# Variants of an antibody Fv against a RelE/ParE family toxin

The target was a type II toxin-antitoxin system RelE/ParE family toxin from Bacteroidota.

Target sequence: MKPKFEVVFLKQAIDFMASLDSKTKKKVYYNIDKAKLENDPKLFKKLSGEIWEFRTKYNGLQYRLLAFWDKTDKSETLVLSTHGIVKKTDKIPKADIEKATKIRAEYFDQKD

Starting Fv, numbered sequentially along its heavy (H:) and light (L:) chains: VH: QITLKESGPTLVKPTQTLTLTCTFSGFSLSYLGVEVSWIRQPPGKALEWLASILLLEFKFYNPSLKSRLTVTKDTSKNQVVLTMTNMDPVDTATYYCARVEDNYFAYWGQGTLVTVSS VL: DIQMTQSPSSLSTSVGDRVTITCRASQDIRNNLAWYQQKPGKAPKLLIYDATNLPSGVASRFSGSGSGTDFTFTISSLQPEDVATYFCQQGYSDPWTFGQGTKLEIK

Folding the sequences together gives this model.
Amino acid sequence: MKPKFEVVFLKQAIDFMASLDSKTKKKVYYNIDKAKLENDPKLFKKLSGEIWEFRTKYNGLQYRLLAFWDKTDKSETLVLSTHGIVKKTDKIPKADIEKATKIRAEYFDQKD
Amino acid sequence: QITLKESGPTLVKPTQTLTLTCTFSGFSLSYLGVEVSWIRQPPGKALEWLASILLLEFKFYNPSLKSRLTVTKDTSKNQVVLTMTNMDPVDTATYYCARVEDNYFAYWGQGTLVTVSS
Amino acid sequence: DIQMTQSPSSLSTSVGDRVTITCRASQDIRNNLAWYQQKPGKAPKLLIYDATNLPSGVASRFSGSGSGTDFTFTISSLQPEDVATYFCQQGYSDPWTFGQGTKLEIK
Repeated sequence: MKPKFEVVFLKQAIDFMASLDSKTKKKVYYNIDKAKLENDPKLFKKLSGEIWEFRTKYNGLQYRLLAFWDKTDKSETLVLSTHGIVKKTDKIPKADIEKATKIRAEYFDQKD
Repeated sequence: QITLKESGPTLVKPTQTLTLTCTFSGFSLSYLGVEVSWIRQPPGKALEWLASILLLEFKFYNPSLKSRLTVTKDTSKNQVVLTMTNMDPVDTATYYCARVEDNYFAYWGQGTLVTVSS
Repeated sequence: DIQMTQSPSSLSTSVGDRVTITCRASQDIRNNLAWYQQKPGKAPKLLIYDATNLPSGVASRFSGSGSGTDFTFTISSLQPEDVATYFCQQGYSDPWTFGQGTKLEIK
């Protein structure tokens, strides 16, 4: 099975994943890899503007990794995760969307 | 039934790189949810988790050894490979591979003793 | 890293005796604890997972209890084939860590 994209975890996403217990971390990674193989909006979904989210529900909590696409390289398609949040509800704070948007802007600035 | 077997050199000189291979039967590394770990046990001492590889290519390393370890998988051969650089006599241990279920080591290989000595 | 401390380090008892081994985690690991049996020259064998559960095929004389930081492994009636070293392992957070082991012998 060939994945449709590769995922790059930026610093704050790395830190978020490192903060999770092993069972939760693996559930999040499992759903991310599944999203690379399947088009499933329960797993990977557009959130607002250019910002997307990886979604995991586990033990009554929702784990969201905000992300964005980088399709500028012909040889591979990347999804870059900016940071993660833990929610009891479905709603993503506007501040997190703004944070991910800012990180995306900085990323593409540095590529130029 | 699920079996794992470690293979590689039994004697390594200090500063050399150790390469160990774990070969599986009874399951395929190409499926999601399969997690394989490397664990070592110095003679008479506690087990130490070294590295895991799971899913498509997520890899985890013991932070104390991270700069020296590489784990890879070859799904066509149903194998996982551990590479450990700059071997030292304190790295003398029995090296195991194991299949992980729910963060626990459910199936173990027989182990291979690696001696690091001049 | 989460340190796992076993007690005692060694134990010598008689066939038929009740054996108790304890394991303490340096921080709360909920129920994320396993116990292993290792006989000389052999790989470890998983006896208990998630603190209390026995895998299929494991003898009912083995049991585990506890949660949080304090865990107990019990053999209700020691058999000759139970001579081994026993280890606990936390699966709560990376790196997964093991207790130093308890060597069990028969008098």

All structures and binding outcomes below were computed, and none was measured.

## 1. H:Asn103Val

H:Asn103, in CDR-H3, rested against the target's Ser22 and hydrogen-bonded to Lys26 (target residues carry no prefix). As a result of H:Asn103Val, predicted affinity rose sharply, and the variant became the template for further edits.

The valine lay against Ser22, Lys23 and Lys26, while new salt bridges joined H:Asp102 to Lys23 and L:Arg30 to Asp21. Lysine has a long hydrocarbon stem beneath its charge, which probably suited a nonpolar neighbour better than an amide.

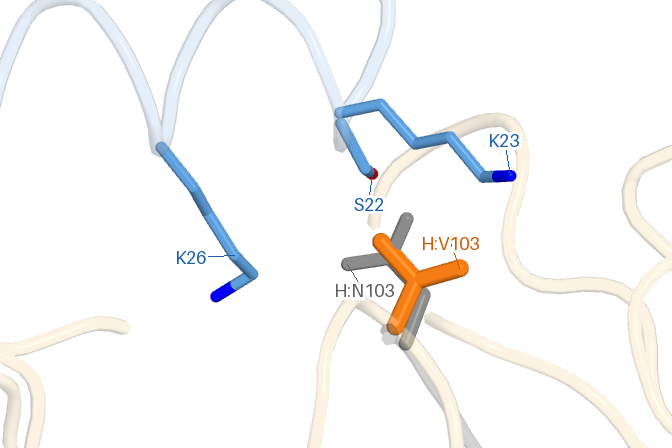
H:Asn103Val beside Ser22, Lys23 and Lys26, with the old side chain gray, the new one orange and target residues blue. In every panel, a dashed line is a polar contact in that particular model; the text counts only contacts that most of the models share.

## 2. H:Leu54Tyr + H:Glu57Asp + H:Phe58Val

In CDR-H2, H:Leu54 touched Tyr29, H:Glu57 lay near the similarly charged Glu6, and H:Phe58 covered Phe9, Tyr29, Ile32 and Asp33. The prediction for these edits was better binding, and all three entered the template.

H:Tyr54 leaned on Lys26 and hydrogen-bonded to its backbone. H:Asp57 only grazed Asp33, and H:Val58 retained just Tyr29. The new hydrogen bond may have outweighed the lost phenylalanine packing, although the edits were not tested separately.

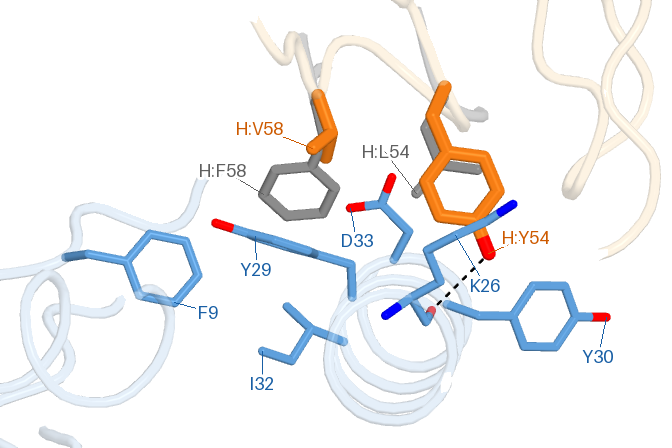
H:Leu54Tyr and H:Phe58Val with Phe9, Lys26, Tyr29, Tyr30, Ile32 and Asp33.

## 3. H:Leu55Gly + L:Asp94Tyr

H:Leu55 contacted Tyr29, Tyr30 and Asp33, while L:Asp94, in CDR-L3, hydrogen-bonded to Ser22 and formed a salt bridge with Lys25. Against the target, this variant was predicted to outperform the template, and it took its place.

H:Gly55 scarcely reached Asp33, but H:Tyr54 now met Tyr29 and H:Leu56 met Lys36. L:Tyr94 lay across Ser22 and Lys25. Glycine may have let its neighbours settle closer, or the aromatic ring may have been worth more than the salt bridge it replaced.

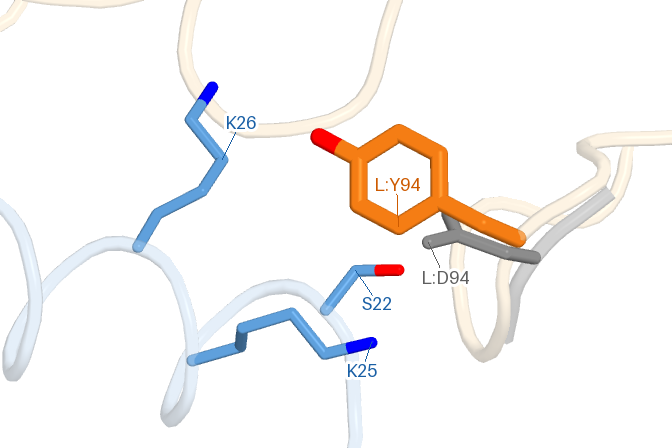
L:Asp94Tyr beside Ser22, Lys25 and Lys26.

## 4. H:Leu56Met

H:Leu56 nestled against Asp33, Lys36 and Leu37, with its backbone hydrogen-bonded to Asp33. When H:Leu56Met was modelled, the edit proved inconsequential, and the template was kept.

Methionine reproduced all these contacts, suggesting that either flexible, nonpolar side chain could cover the patch.

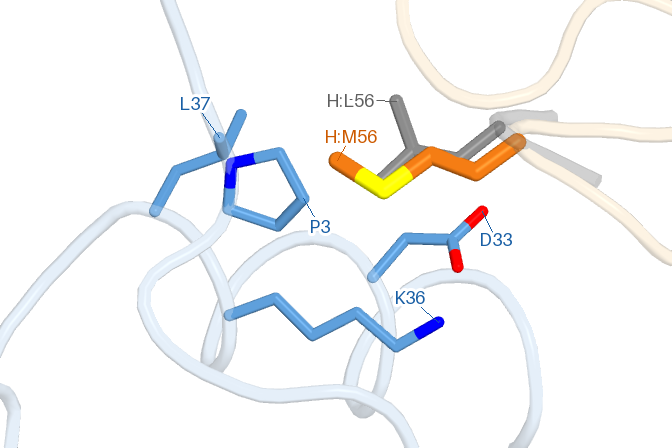
H:Leu56Met among Pro3, Asp33, Lys36 and Leu37.

## 5. H:Leu32Pro + H:Tyr54Leu

H:Leu32, in CDR-H1, touched Tyr30, Asp33, Lys34 and Leu37. H:Tyr54 contacted Lys26 and Tyr29 and bonded to the Lys26 backbone. Taken together, the edits were a loss for predicted binding and were dropped.

Proline reached only Tyr30 and Lys34, and leucine only Tyr29. Asp33 exchanged its hydrogen bond to the H:Leu56 backbone for one to H:Gly33. Thinner coverage of the target helix and the missing tyrosine hydroxyl were both plausible causes.

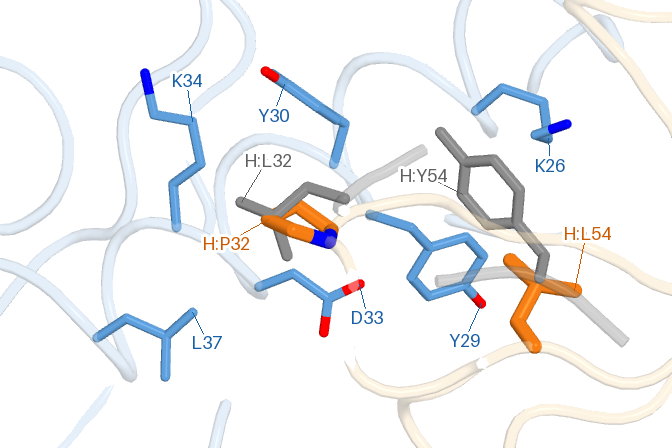
H:Leu32Pro and H:Tyr54Leu with Lys26, Tyr29, Tyr30, Asp33, Lys34 and Leu37.

## 6. H:Leu56Ile + H:Asp57Asn + L:Gly91Arg

H:Leu56 lay against Asp33, Lys36 and Leu37, H:Asp57 formed a salt bridge with Lys36, and L:Gly91, in CDR-L3, brushed Ser22. As a result of the three edits, computed affinity fell steeply, so the template stood.

Isoleucine preserved the leucine's contacts, whereas asparagine made no lasting ones. L:Arg91 gained a backbone hydrogen bond with Ser22 but brought positive charge near Lys26. H:Asp102 also let go of Lys23, and H:Val103 of Ser22. A bulky cation beside the target's lysines was the likeliest cause, though it was not isolated.

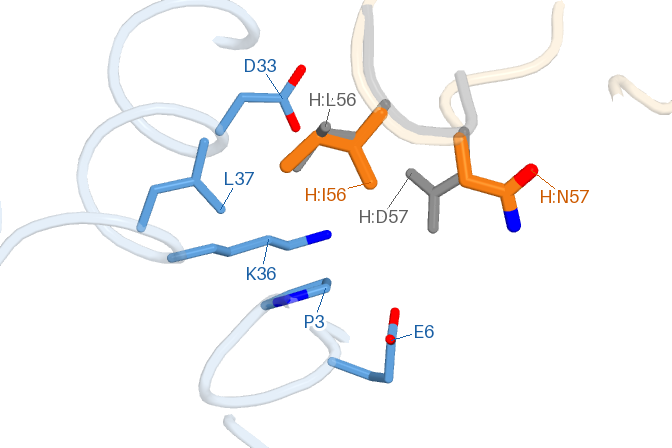
H:Leu56Ile and H:Asp57Asn near Pro3, Glu6, Asp33, Lys36 and Leu37.

## 7. H:Asp57Glu

H:Asp57 paired with Lys36 but also sat near the acidic Glu6 and Asp33. The prediction for H:Asp57Glu was no real difference, and aspartate stayed.

Glutamate kept the salt bridge and remained close to Glu6. Both acids apparently met a similar balance of attraction and repulsion, which suggested that shortening this residue had contributed little to variant 2.

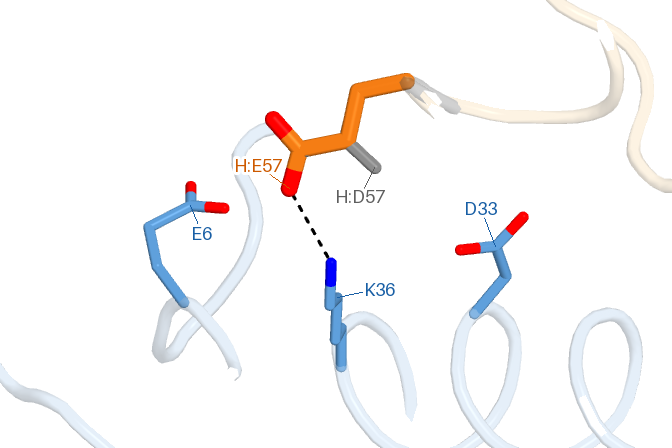
H:Asp57Glu among Glu6, Asp33 and Lys36.

## 8. H:Tyr54Gln + H:Tyr104Ser + L:Tyr94Asn

H:Tyr54 engaged Lys26 and Tyr29, H:Tyr104 in CDR-H3 skimmed Lys23, and L:Tyr94 covered Ser22 and Lys25. Against the target, the variant performed worse than the template in the model and was set aside.

H:Gln54 and L:Asn94 made only glancing contact with the former partners, and H:Ser104 made none consistently. Smaller polar groups probably could not replace the broad rings at H:54 and L:94, although each position's share was unresolved.

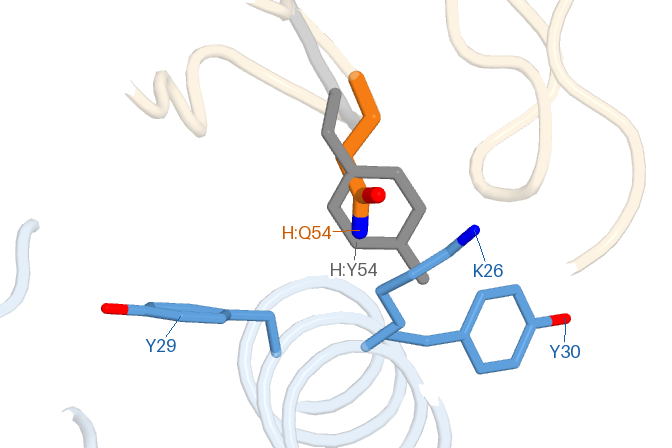
H:Tyr54Gln beside Lys26, Tyr29 and Tyr30.

## 9. L:Tyr92His

L:Tyr92, in CDR-L3, leaned on Asp21 and held Ser22 through backbone hydrogen bonds. When L:Tyr92His was modelled, the verdict was neutral, and the edit was not retained.

Histidine gave up Asp21 but kept the bonds to Ser22, which gained further backbone hydrogen bonds with L:Gly91 and L:Ser93. The main chain seemed to matter more here than the particular ring.

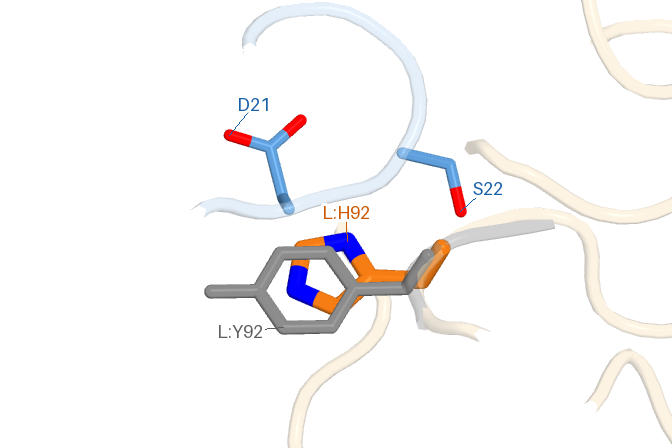
L:Tyr92His next to Asp21 and Ser22.

## 10. L:Asn32Asp

L:Asn32, in CDR-L1, touched Lys23 and hydrogen-bonded to it. On balance, L:Asn32Asp was of little consequence for predicted binding, leaving the template unchanged.

Aspartate formed a salt bridge with Lys23 but also sat near Asp21. Repulsion from that neighbouring acid may have cancelled the benefit of the new charge pair.

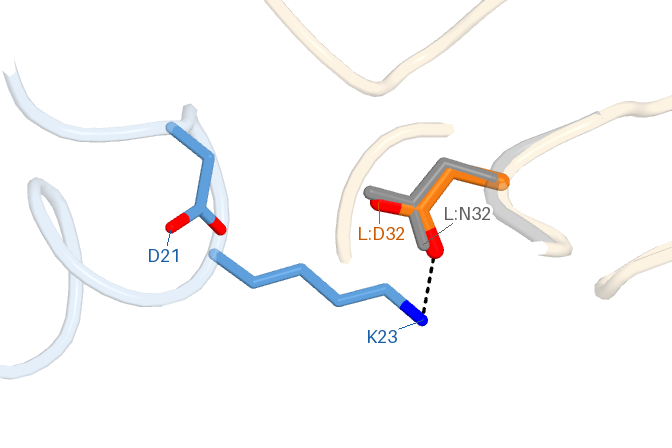
L:Asn32Asp with Asp21 and Lys23.

## 11. H:Asp102Gln + H:Val103Leu + L:Arg30Lys

H:Asp102 paired with Lys23 and had a backbone hydrogen bond with Lys26. H:Val103 touched Ser22 and Lys23, and L:Arg30, in CDR-L1, paired with Asp21. After these edits, predicted affinity held about level, and none was adopted.

Both salt bridges disappeared, as did one between L:Asp50 and Lys23. However, H:Gln102 kept the backbone bond, H:Leu103 packed as valine had, and Ser22 gained bonds with CDR-L3. Either the new contacts compensated, or these charge pairs were worth little, as is common where water competes for them.

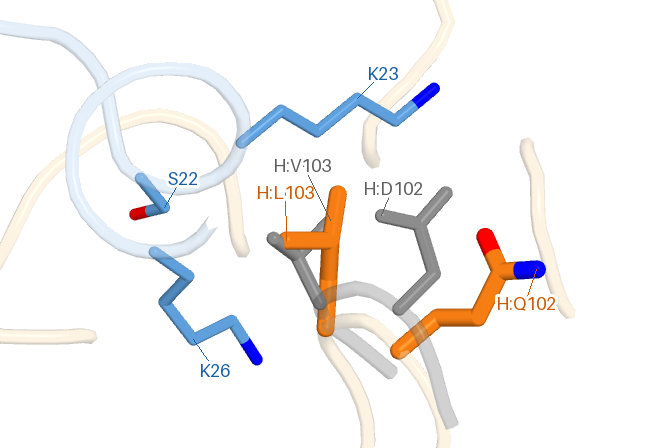
H:Asp102Gln and H:Val103Leu beside Ser22, Lys23 and Lys26.

## 12. L:Arg30Phe + L:Tyr92Trp

Both original residues met Asp21, L:Arg30 through a salt bridge and L:Tyr92 through packing. The prediction for the pair was essentially unchanged binding, so the template remained.

Phenylalanine found no stable partner, while tryptophan kept the tyrosine's contacts with Asp21 and Ser22. Neighbouring CDR-L3 residues again added backbone bonds with Ser22, and the arginine's salt bridge again appeared dispensable.

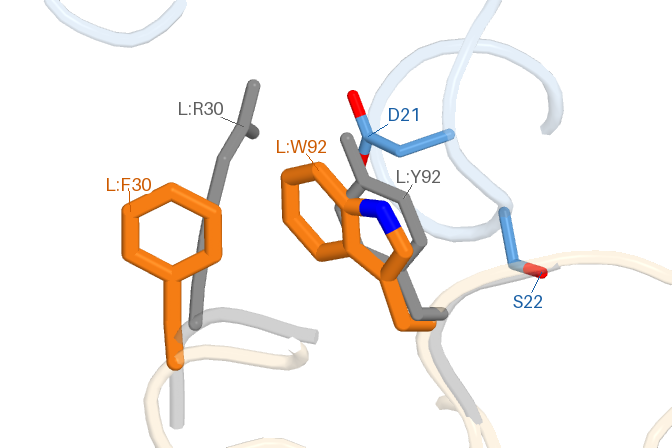
L:Arg30Phe and L:Tyr92Trp with Asp21 and Ser22.

## 13. L:Asp50Gly

L:Asp50, in CDR-L2, formed a salt bridge with Lys23. Against the target, the L:Asp50Gly variant was predicted to perform on par with the template and was not carried forward.

Glycine made no persistent contact, and CDR-H3 lost some packing, but H:Phe60 reached Lys26 and CDR-L3 added bonds with Ser22. Lys23 still paired with H:Asp102, so a second acid was perhaps redundant.

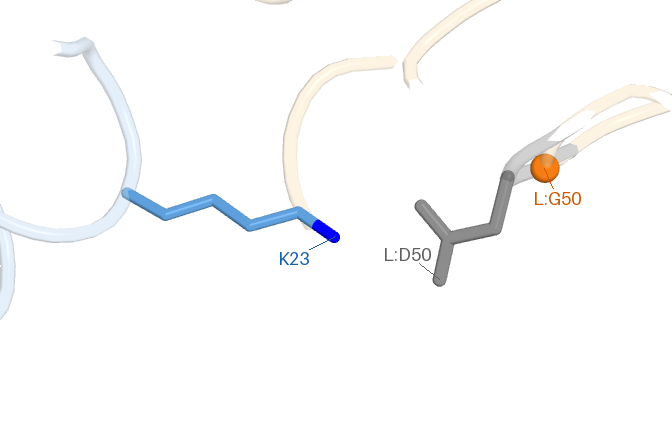
L:Asp50Gly shown with Lys23.

## 14. H:Gly33Phe + H:Glu35Tyr + H:Asp102Glu

In CDR-H1, H:Gly33 grazed Tyr30 and H:Glu35 formed a salt bridge with Lys26, while H:Asp102 engaged Lys23 and Lys26. When the variant was modelled, it proved strongly detrimental and was discarded.

H:Phe33 pressed against Tyr30 and H:Tyr35 against Lys26, but H:Glu102 only brushed the target. Lys26 lost its salt bridge and its hydrogen bonds with both H:Tyr54 and H:102. The added rings may have crowded this lysine while depriving it of a countercharge, though no single edit could be blamed.

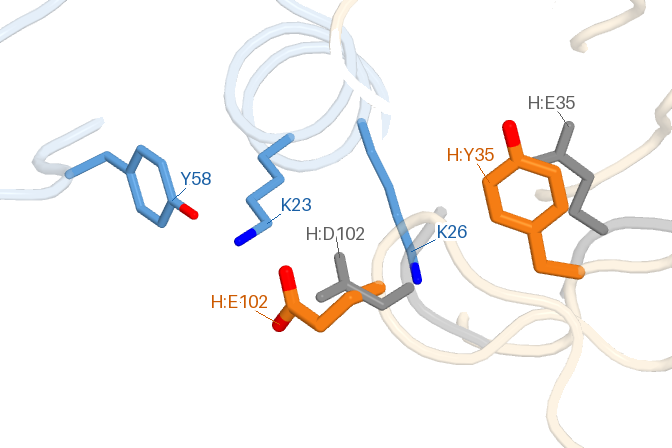
H:Glu35Tyr and H:Asp102Glu with the target's Lys23, Lys26 and Tyr58.

## 15. H:Tyr54Leu + H:Asp57Trp + H:Val58Met

H:Tyr54 bonded to the Lys26 backbone, H:Asp57 paired with Lys36, and H:Val58 touched Tyr29. Overall, the edits amounted to a loss for computed binding, and the template was retained.

Leucine still contacted Lys26 and Tyr29, tryptophan lay on Asp33 and Lys36, and methionine kept Tyr29, but H:Leu56 parted from Lys36. Nonpolar packing apparently did not make up for the missing hydrogen bond and salt bridge.

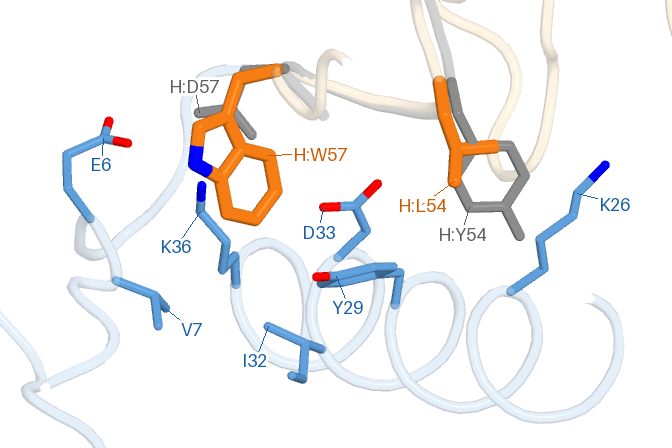
H:Tyr54Leu and H:Asp57Trp with Glu6, Lys26, Tyr29, Asp33 and Lys36.

## 16. H:Tyr54Leu + H:Leu56Ser + L:Asn32Asp

H:Tyr54 held Lys26 and Tyr29, H:Leu56 covered Asp33, Lys36 and Leu37, and L:Asn32 bonded to Lys23. As a result of these edits, predicted affinity decreased, and the variant was rejected.

H:Leu54 had no stable contact, and H:Ser56 hydrogen-bonded to Asp33 but fell short of Lys36 and Leu37. L:Asp32 behaved as in variant 10, where it had been neutral, so the heavy-chain edits probably caused the decline.

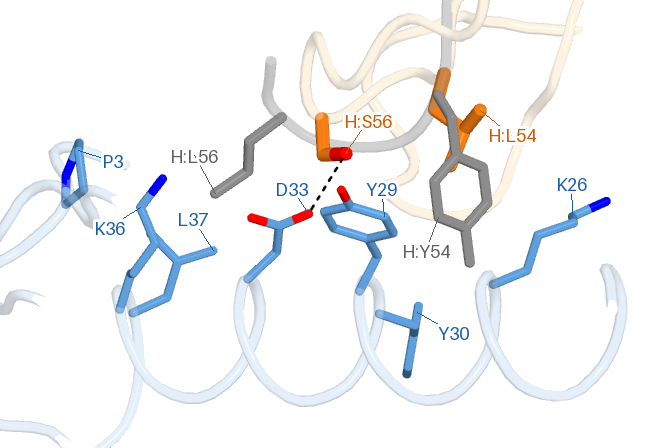
H:Tyr54Leu and H:Leu56Ser with Lys26, Tyr29, Asp33, Lys36 and Leu37.

## 17. H:Gly55His + L:Gly91Tyr

H:Gly55 made only faint contact with Asp33, as L:Gly91 did with Ser22. The prediction for this pair was far weaker binding, and both glycines were kept.

Histidine met Asp33, while tyrosine met Lys23 and made a backbone hydrogen bond with Ser22. Yet the hydrogen bonds from H:Tyr54 to Lys26 and from H:Leu56 to Asp33 were lost. The larger side chains probably gained their contacts by displacing more useful ones.

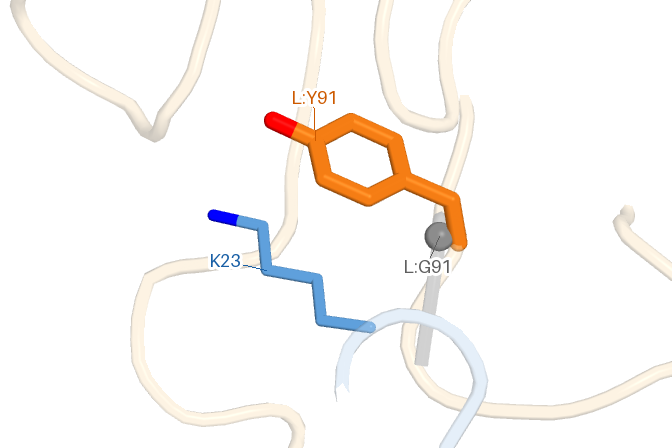
L:Gly91Tyr beside Lys23.

## The final design and what the predictions favored

Variant 3 was the best overall and was predicted to bind far better than the start. It carried H:Leu54Tyr + H:Leu55Gly + H:Glu57Asp + H:Phe58Val + H:Asn103Val + L:Asp94Tyr, and its interface was modelled with confidence.

Final sequence: VH: QITLKESGPTLVKPTQTLTLTCTFSGFSLSYLGVEVSWIRQPPGKALEWLASIYGLDVKFYNPSLKSRLTVTKDTSKNQVVLTMTNMDPVDTATYYCARVEDVYFAYWGQGTLVTVSS VL: DIQMTQSPSSLSTSVGDRVTITCRASQDIRNNLAWYQQKPGKAPKLLIYDATNLPSGVASRFSGSGSGTDFTFTISSLQPEDVATYFCQQGYSYPWTFGQGTKLEIK

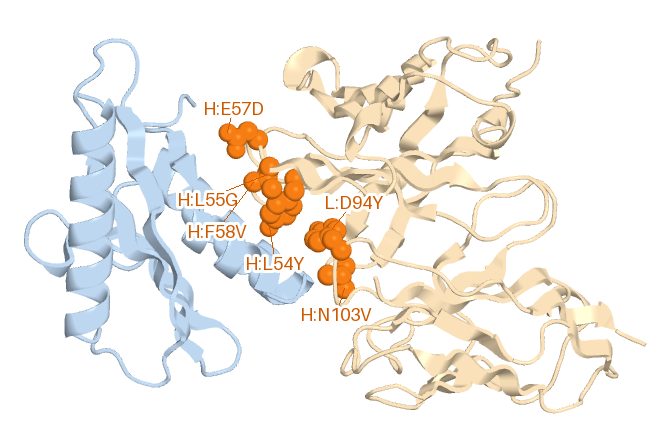
The final complex, with the target pale blue, the binder pale orange and side chains that differ from the start as orange spheres.

The predictions favored close packing along the target's lysine-rich helix, from Ser22 to Leu37. The clearest preference was for an aliphatic residue at H:103, where valine alone gave a large gain and leucine was tolerated. Tyrosine was favored at H:54, where it reached the Lys26 backbone. Every variant that removed it fared worse, although always alongside other edits. Tyrosine at L:94 and leucine at H:32 likewise drew their support from combined edits. Leucine or methionine suited H:56, and H:Glu35 supplied a countercharge for Lys26. H:Val58 and H:Phe60 covered Tyr29, while L:Trp96 and the backbone at L:92 held Ser22.

The models were permissive about the ring at L:92, the choice of acid at H:57, and the salt bridges to Asp21 and Lys23. They argued against combinations that stripped Lys26 of its polar partners, placed positive charge beside it, or put bulky side chains in place of the glycines at H:33, H:55 and L:91.